The starting design was a 91-residue minibinder against ferrous iron transport protein A from Clostridium. Nothing was tested in an assay; all structures and effects on binding were predicted by a model.

Target sequence: MGGIPLTFLNIGEKGIVEIIEGSDTITKRLYEMGINKGSNIEIVKNDFGPLIVSLTGSRIAISKGLAQKILINKR

Starting binder sequence: EEEEESEGGVVLSARQLLNALGASLSEAEEIRRNIDDILEEAGERLVEERPDVLAVQRSEGKLTALFDEDNDEDDVRSALISIVEEVIESQ

The predicted pose of the binder on its target:
């Protein structure tokens, strides 16, 4: 109920953002990057460093701490 | 009018990067050819090295950094340029 953390997806897996559990500031900033409820996200890299994801025409490196606050429904 | 309305993001384009580095003509060509890879690695490092930087988006030869709270945009931009220099030197 509310999805799973984005960090749980592996390379090539996709999710749809359900909830962002951050401050209003963080949530607004993520909206500016195109990350909000309903956004499709694909995992490009999930290794030792930040999580790398793909959105339409862009890539975003996201800290693991922030990524675990982005809850998605796996597709 | 002011520069940009990038309210809480630092934007670094390939042109701004080349100017900041003082790149020669041949260095500029090589950087432009590899700009996406350079910016992607630099964005990863920025997120790793700066706790106040939460995410970095790369699109169309630009980096935009998301940072929390009232950060000094110039400080974040300087850190990003320094990291890009390190990435280029490690190539």
């Amino acid at each position: 109920m509310g999805g799973i953390p984005l960090t749980f997806l592996n390379i090539g897996e996709k999710g749809i953002v359900e909830i962002i559990e951050g401050s209003d500031t963080i949530t607004k900033r993520l909206y500016e990057m195109g990350i909000n409820k309903g956004s499709n996200i694909e995992i490009v890299k999930n290794d030792f460093g930040p999580l790398i994801v793909s959105l339409t025409g862009s890539r975003i490196a996201i800290s693991k701490g922030l990524a675990q606050k982005i809850l998605i429904n796996k597709r | 009018e002011e520069e940009e309305e990038s309210e809480g993001g630092v934007v670094l384009s390939a042109r701004q990067l080349l100017n900041a580095l003082g790149a020669s003509l041949s260095e500029a060509e090589e950087i432009r050819r590899n700009i996406d890879d350079i910016l992607e690695e630099a964005g990863e490092r920025l997120v790793e090295e700066r706790p106040d930087v939460l995410a970095v988006q790369r699109s169309e030869g630009k980096l935009t950094a998301l940072f929390d709270e009232d950060n000094d945009e110039d400080d974040v931009r300087s850190a990003l340029i320094s990291i890009v220099e390190e990435v280029i030197e490690s190539q």

The binder's second strand paired with a target strand, its Leu54, Val56 and Arg58 making backbone hydrogen bonds to the target's Ser63, Ala61 and Arg59. Binder Ala55, Gln57 and Leu66 gathered around target Met33. Alongside, the binder's third helix covered target Pro50 and formed salt bridges from Glu40 to target Arg59 and Glu44 to target Lys45.

## Trial 1: Glu40Asp, Ala55Asn, Thr64Asp

Binder Glu40 paired with target Arg59, Ala55 rested against target Met33 and Ile62, and Thr64 grazed Met33. Replacing all three gave a large predicted loss. Asp40 kept the salt bridge, while Asn55 also reached target Ile60 and Asp64 stayed near Met33. Polar groups beside this hydrophobic patch may have shed water without finding new partners.

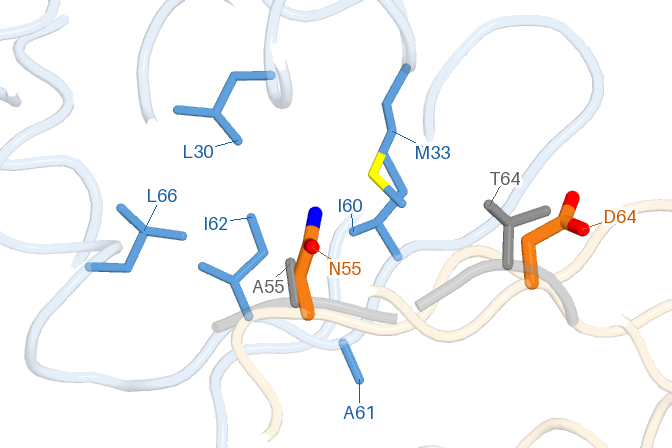
Ala55Asn and Thr64Asp near target Met33, Ile60 and Ile62, with old side chains gray, new ones orange and target residues blue. Each close-up shows one of several predicted models, with close polar atoms joined by dashes; some don't hold up in repeat predictions, and the text doesn't count them.

## Trial 2: Gly9Glu, Val56Asp, Ser59Asn

Binder Gly9 had no stable target contact, Val56 bonded to target Ala61 through its backbone, and Ser59 lay against target Ser58. Predicted affinity was much lower, and the model could not place the variant reliably. Aspartate suits strands far less than valine and may have disturbed the pairing, though no substitution was isolated.

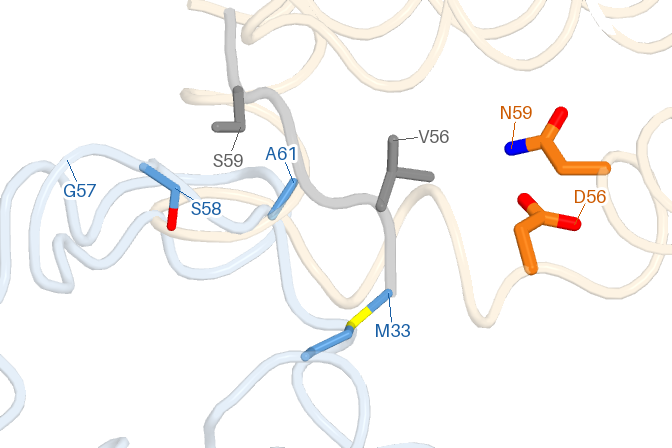
Val56Asp and Ser59Asn laid onto the parent's pose, near target Ser58 and Ala61.

## Trial 3: Gln57Ala, Ser59Lys

Binder Gln57 hydrogen-bonded to target Ser58 and the Met33 backbone, and lay against both residues and Ile60. Ser59 touched target Ser58. By the model, the variant was far less likely to bind, and its position was uncertain. Alanine cannot make glutamine's side-chain hydrogen bonds, a plausible cause.

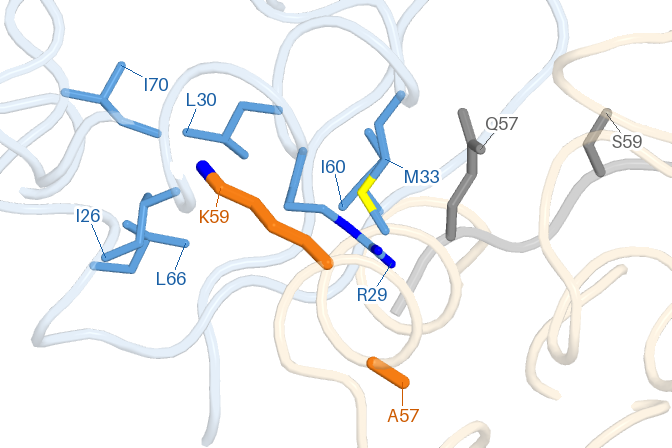
Gln57Ala and Ser59Lys laid onto the parent's pose, near target Met33 and Ile60.

## Trial 4: Ala55Leu, Ala65Met, Asp68Ser

Of these binder residues, only Ala55 consistently touched the target, at Met33 and Ile62. The modelled interaction got weaker. Leu55 extended to target Ile60 and Leu66, binder Thr64 settled against Met33, Met65 grazed it, and Ser68 stayed clear. This added packing did not explain the loss.

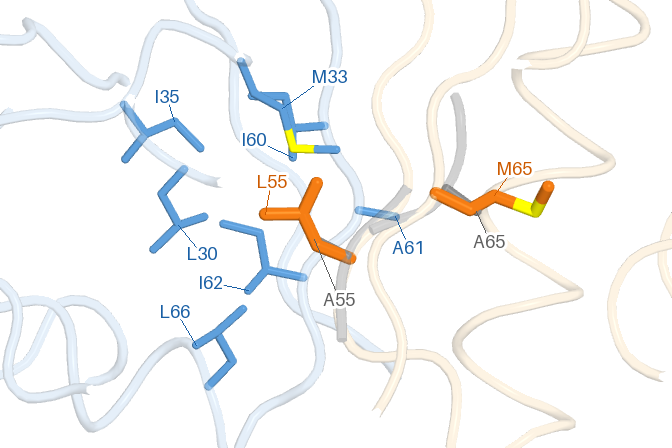
Ala55Leu and Ala65Met near target Met33, Ile60, Ile62 and Leu66.

## Trial 5: Ala23Ser, Glu40Asp, Ala65Val

Binder Glu40 formed the salt bridge to target Arg59, while Ala23 and Ala65 had no lasting target contact. The set was predicted to be advantageous and became the parent. Asp40 kept the bridge and also packed against Arg59; Ser23 and Val65 remained off the interface. Valine's preference for strands could have helped, as could the shorter acid, but their effects were not separated.

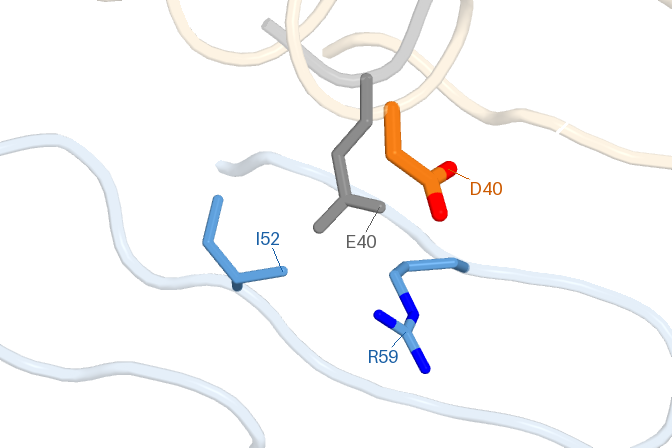
Glu40Asp near target Ile52 and Arg59.

## Trial 6: Leu54Asp, Ser59Lys

Binder Leu54 held target Ser63 through its backbone, and in this parent Ser59 touched target Ser58 and hydrogen-bonded to the Gly57 backbone. Predicted affinity was about the same, so the parent stayed. Asp54 kept the Ser63 bonds, which apparently did not need leucine. Lys59 lost the Gly57 bond, and binder Asp40 its packing on Arg59. This tolerance of lysine pointed to Gln57Ala as the likelier problem in trial 3.

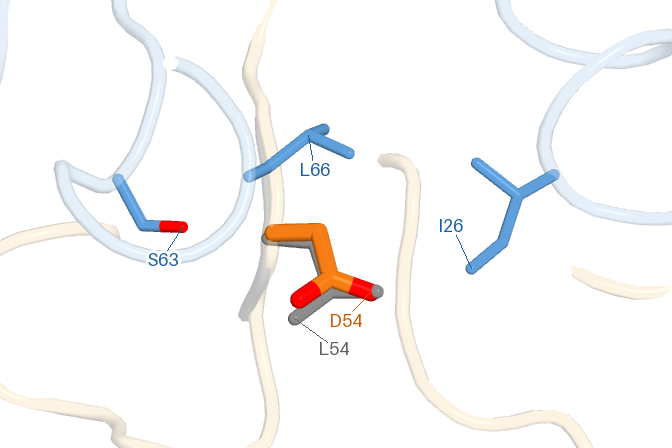
Leu54Asp near target Ile26, Ser63 and Leu66.

## Trial 7: Ala55Leu, Ser59Tyr

Binder Ala55 lay on target Met33, and Ser59 contacted target Gly57 and Ser58. The pair was predicted to be tolerated, without displacing the parent. Leu55 again reached target Ile60, Ile62 and Leu66, and binder Thr64 met Met33. Tyr59 lay against Gly57 and Ser58 without the hydrogen bond. The patch evidently had room for leucine, but filling it brought no apparent benefit.

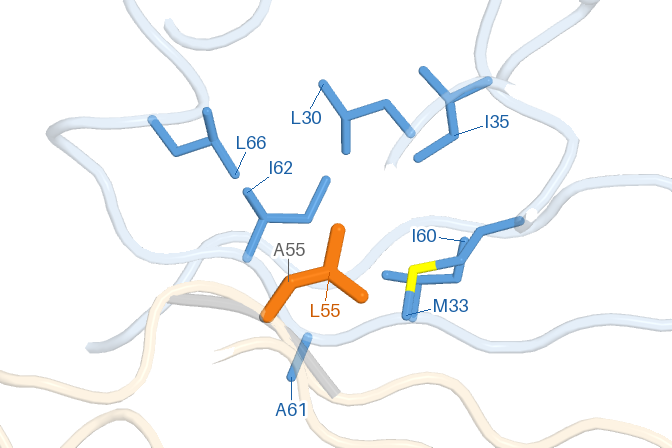
Ala55Leu near target Met33, Ile60, Ile62 and Leu66.

## Trial 8: Leu21Ala, Gly43Ala

Binder Leu21, in the first helix, made no regular target contact; Gly43, in the third, just brushed target Ala61. The result was a predicted gain, and this variant became the parent. Neither alanine added contacts, and binder Asp40 lost its packing on Arg59, so the interface offered no explanation. Alanine in place of glycine may have steadied the third helix, though Leu21Ala could also have contributed.

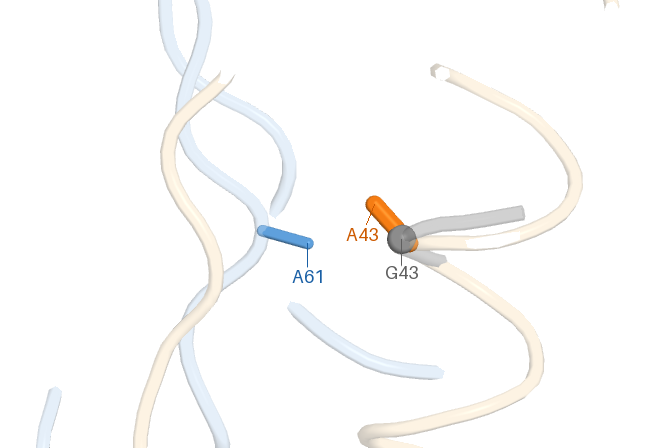
Gly43Ala beside target Ala61.

## Trial 9: Val47Ala, Glu48Asp, Ala55Val

Binder Val47 spanned target Pro50, Ala61 and Ser63, Glu48 touched Pro50, and Ala55 met Met33 and Ile62. These substitutions were predicted to be damaging. Ala47 and Asp48 touched only Pro50, and Val55 only Met33. Binder Glu44 left Pro50 and Leu54 lost a bond to Ser63, although Asp40 regained its packing. The thinner cover over the target strand probably contributed.

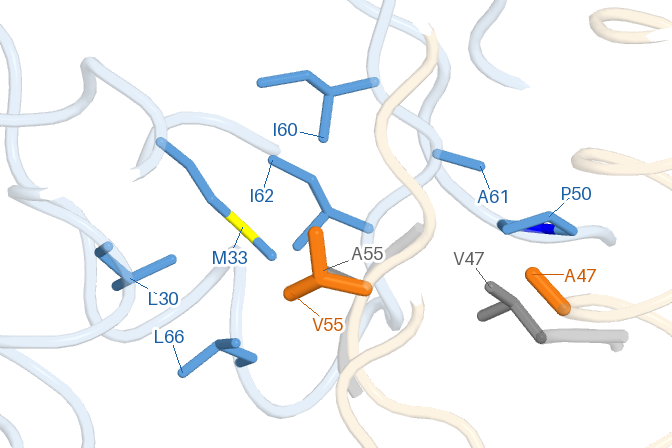
Ala55Val and Val47Ala near target Met33, Pro50, Ala61 and Ile62.

## Trial 10: Ser6Glu, Ser59Lys

Binder Ser6, in a loop, skimmed target Arg29, while Ser59 bonded to target Gly57 and touched Ser58. The modelled interaction was essentially unchanged. Glu6 found no salt bridge with Arg29, Lys59 kept only Ser58, and binder Ala55 slipped off Ile62. Both substituted positions seemed peripheral.

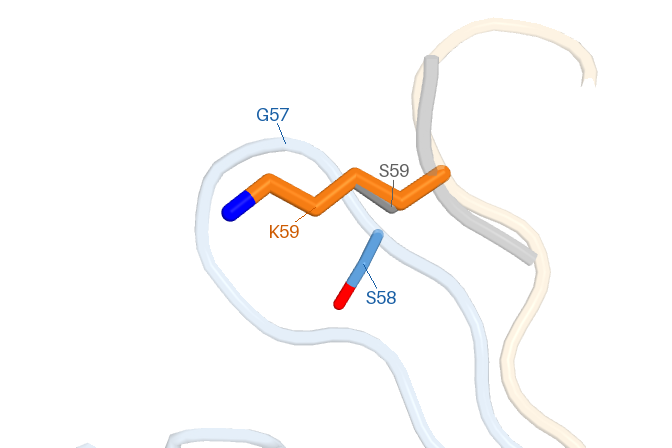
Ser59Lys beside target Gly57 and Ser58.

## Trial 11: Ser6Thr, Ser59Lys

The parent's Ser6 was again at the fringe of target Arg29, and its Ser59 against target Gly57 and Ser58. By the model, this variant was about as likely to bind. Thr6 made no persistent contact and Lys59 touched only Ser58, further suggesting that the Gly57 bond was dispensable.

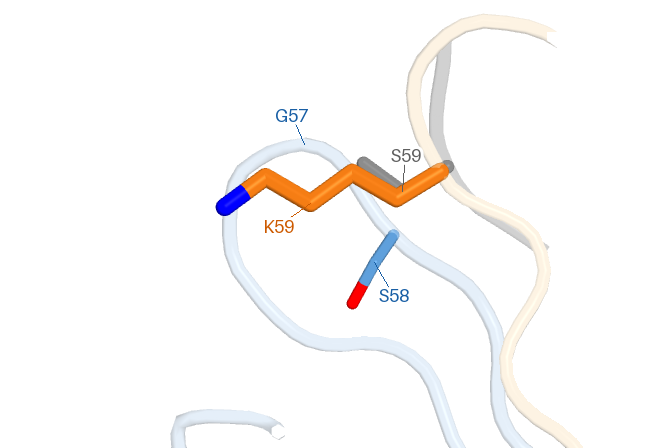
Ser59Lys with target Gly57 and Ser58.

## Trial 12: Ser6Glu, Val47Met, Leu54Tyr

Binder Ser6 brushed target Arg29, Val47 covered Pro50, Ala61 and Ser63, and Leu54 paired with Ser63. Predicted affinity fell. Glu6 stayed clear, Met47 added target Ile62, and Tyr54 reached target Ile26 and Leu66 and hydrogen-bonded to Arg29, while losing a Ser63 bond. Binder Asp40 and Leu66 gained packing, but Glu44 and Glu48 left Pro50, and Glu44 no longer packed against Lys45. The bulkier side chains may have shifted the helix.

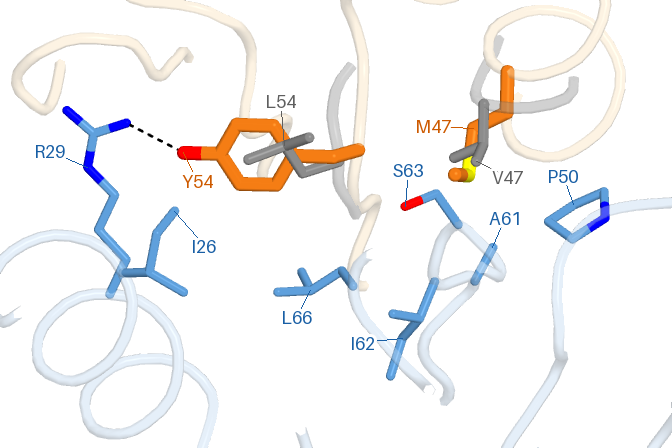
Leu54Tyr and Val47Met near target Ile26, Arg29, Pro50 and Ser63.

## Trial 13: Glu7Lys, Arg58Pro

Binder Glu7 lightly touched target Arg29, and Arg58 paired with the backbone of target Arg59 despite their like charges. The modelled interaction got much weaker. Lys7 only skimmed target Thr25 and Arg29. Pro58 lost the backbone bond, binder Asp40 its salt bridge, and Glu44 and Gln57 some packing. Proline, which has no amide hydrogen to donate, probably broke the strand pairing here.

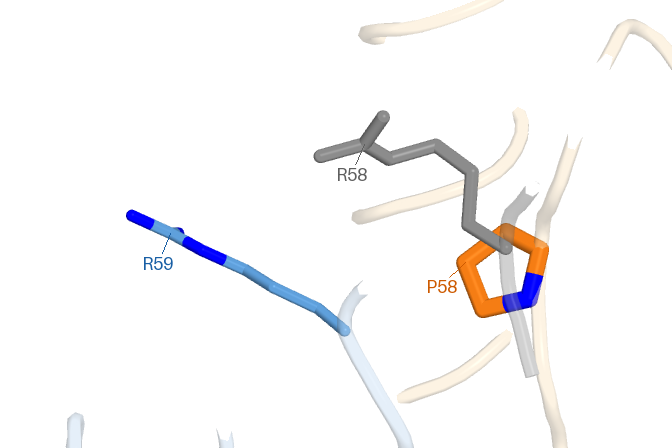
Arg58Pro beside target Arg59.

## Trial 14: Leu54Trp, Arg58Asp

Binder Leu54 and Arg58 made backbone bonds to target Ser63 and Arg59, respectively. Changing both gave a predicted loss. The bonds survived, Trp54 reached target Ile26, and Asp58 removed the like-charge pairing without forming a salt bridge. The contacts did not account for the result; aromatic bulk at 54 or aspartate's poor fit to a strand might have.

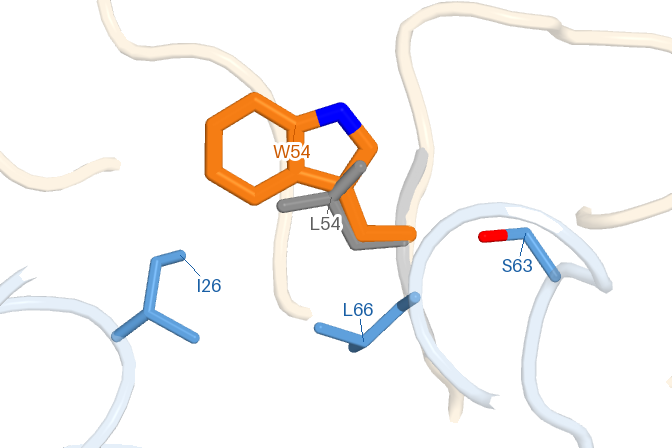
Leu54Trp near target Ile26, Ser63 and Leu66.

## Trial 15: Ser6Ala, Asp40Asn, Ala55Gly

Binder Ser6 grazed target Arg29, Asp40 paired with Arg59, and Ala55 sat on Met33 and Ile62. The combination was predicted to be severely damaging. Ala6 stayed clear, Asn40 touched Arg59 without a salt bridge, and Gly55 scarcely met the target. Binder Leu54 lost a Ser63 bond and Glu44 its packing on Lys45, while Leu66 met Met33 and Phe67 bonded to Arg29. The missing charge, a more flexible strand, or both could have been responsible.

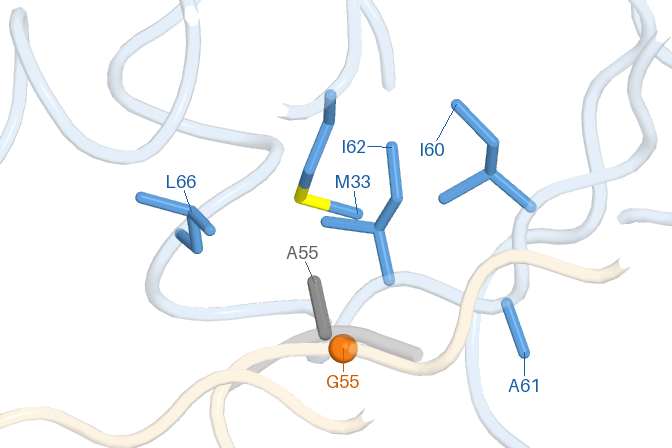
Ala55Gly near target Met33, Ala61 and Ile62.

## Trial 16: Ala55Pro, Glu60Tyr

Binder Ala55 contacted target Met33 and Ile62, and Glu60, in a loop, brushed target Gly57. Predicted affinity dropped sharply. Pro55 only skimmed target Ile60 and Ala61, and Tyr60 had no stable contact. Binder Leu66 met Met33, but Leu54 lost its bonds to Ser63 and Gln57 its bond to Met33, suggesting that proline distorted the strand.

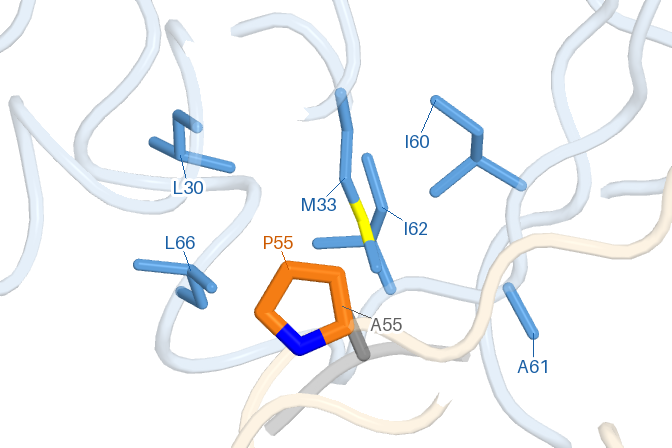
Ala55Pro near target Met33, Ile60, Ala61 and Ile62.

## What the predictions favored

The best design came from trial 8 and carried Leu21Ala, Ala23Ser, Glu40Asp, Gly43Ala and Ala65Val. Its interface was modelled with confidence, and its predicted affinity was far higher than the starting design's.

Final binder sequence: EEEEESEGGVVLSARQLLNAAGSSLSEAEEIRRNIDDILDEAAERLVEERPDVLAVQRSEGKLTVLFDEDNDEDDVRSALISIVEEVIESQ

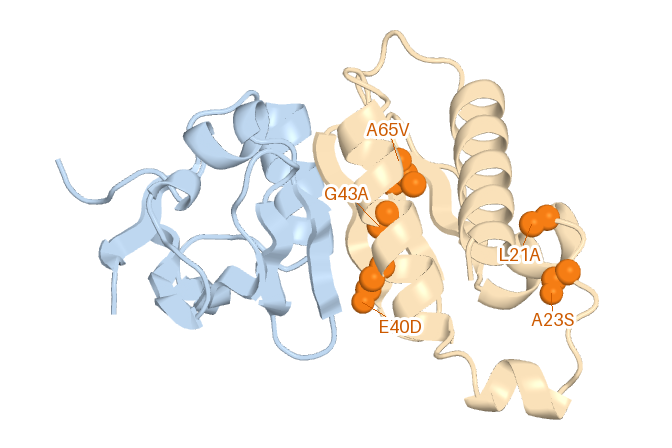
The final complex, with the target pale blue, the binder pale orange and side chains that differ from the start as orange spheres.

The predictions favored an intact binder strand from 54 to 58, paired with target Ser63, Ala61 and Arg59. Along it, they favored a small nonpolar residue at 55 against target Met33 and Ile62 (alanine, with leucine tolerated in one combination), valine at 56, and glutamine at 57 for its hydrogen bonds. On the helix, they favored an acid at 40 facing target Arg59, alanine at 43, and medium-sized valine at 47 over target Pro50 and Ala61. Binder Glu44, facing target Lys45, was never varied, while positions 6 and 59 accepted several side chains.

Most of these preferences were inferred from combined substitutions. With that caution, the predictions argued against proline or glycine in the pairing strand, asparagine or aspartate at 55 and 64 beside target Met33, large aromatics at 54, and adding bulk merely to touch more of the target.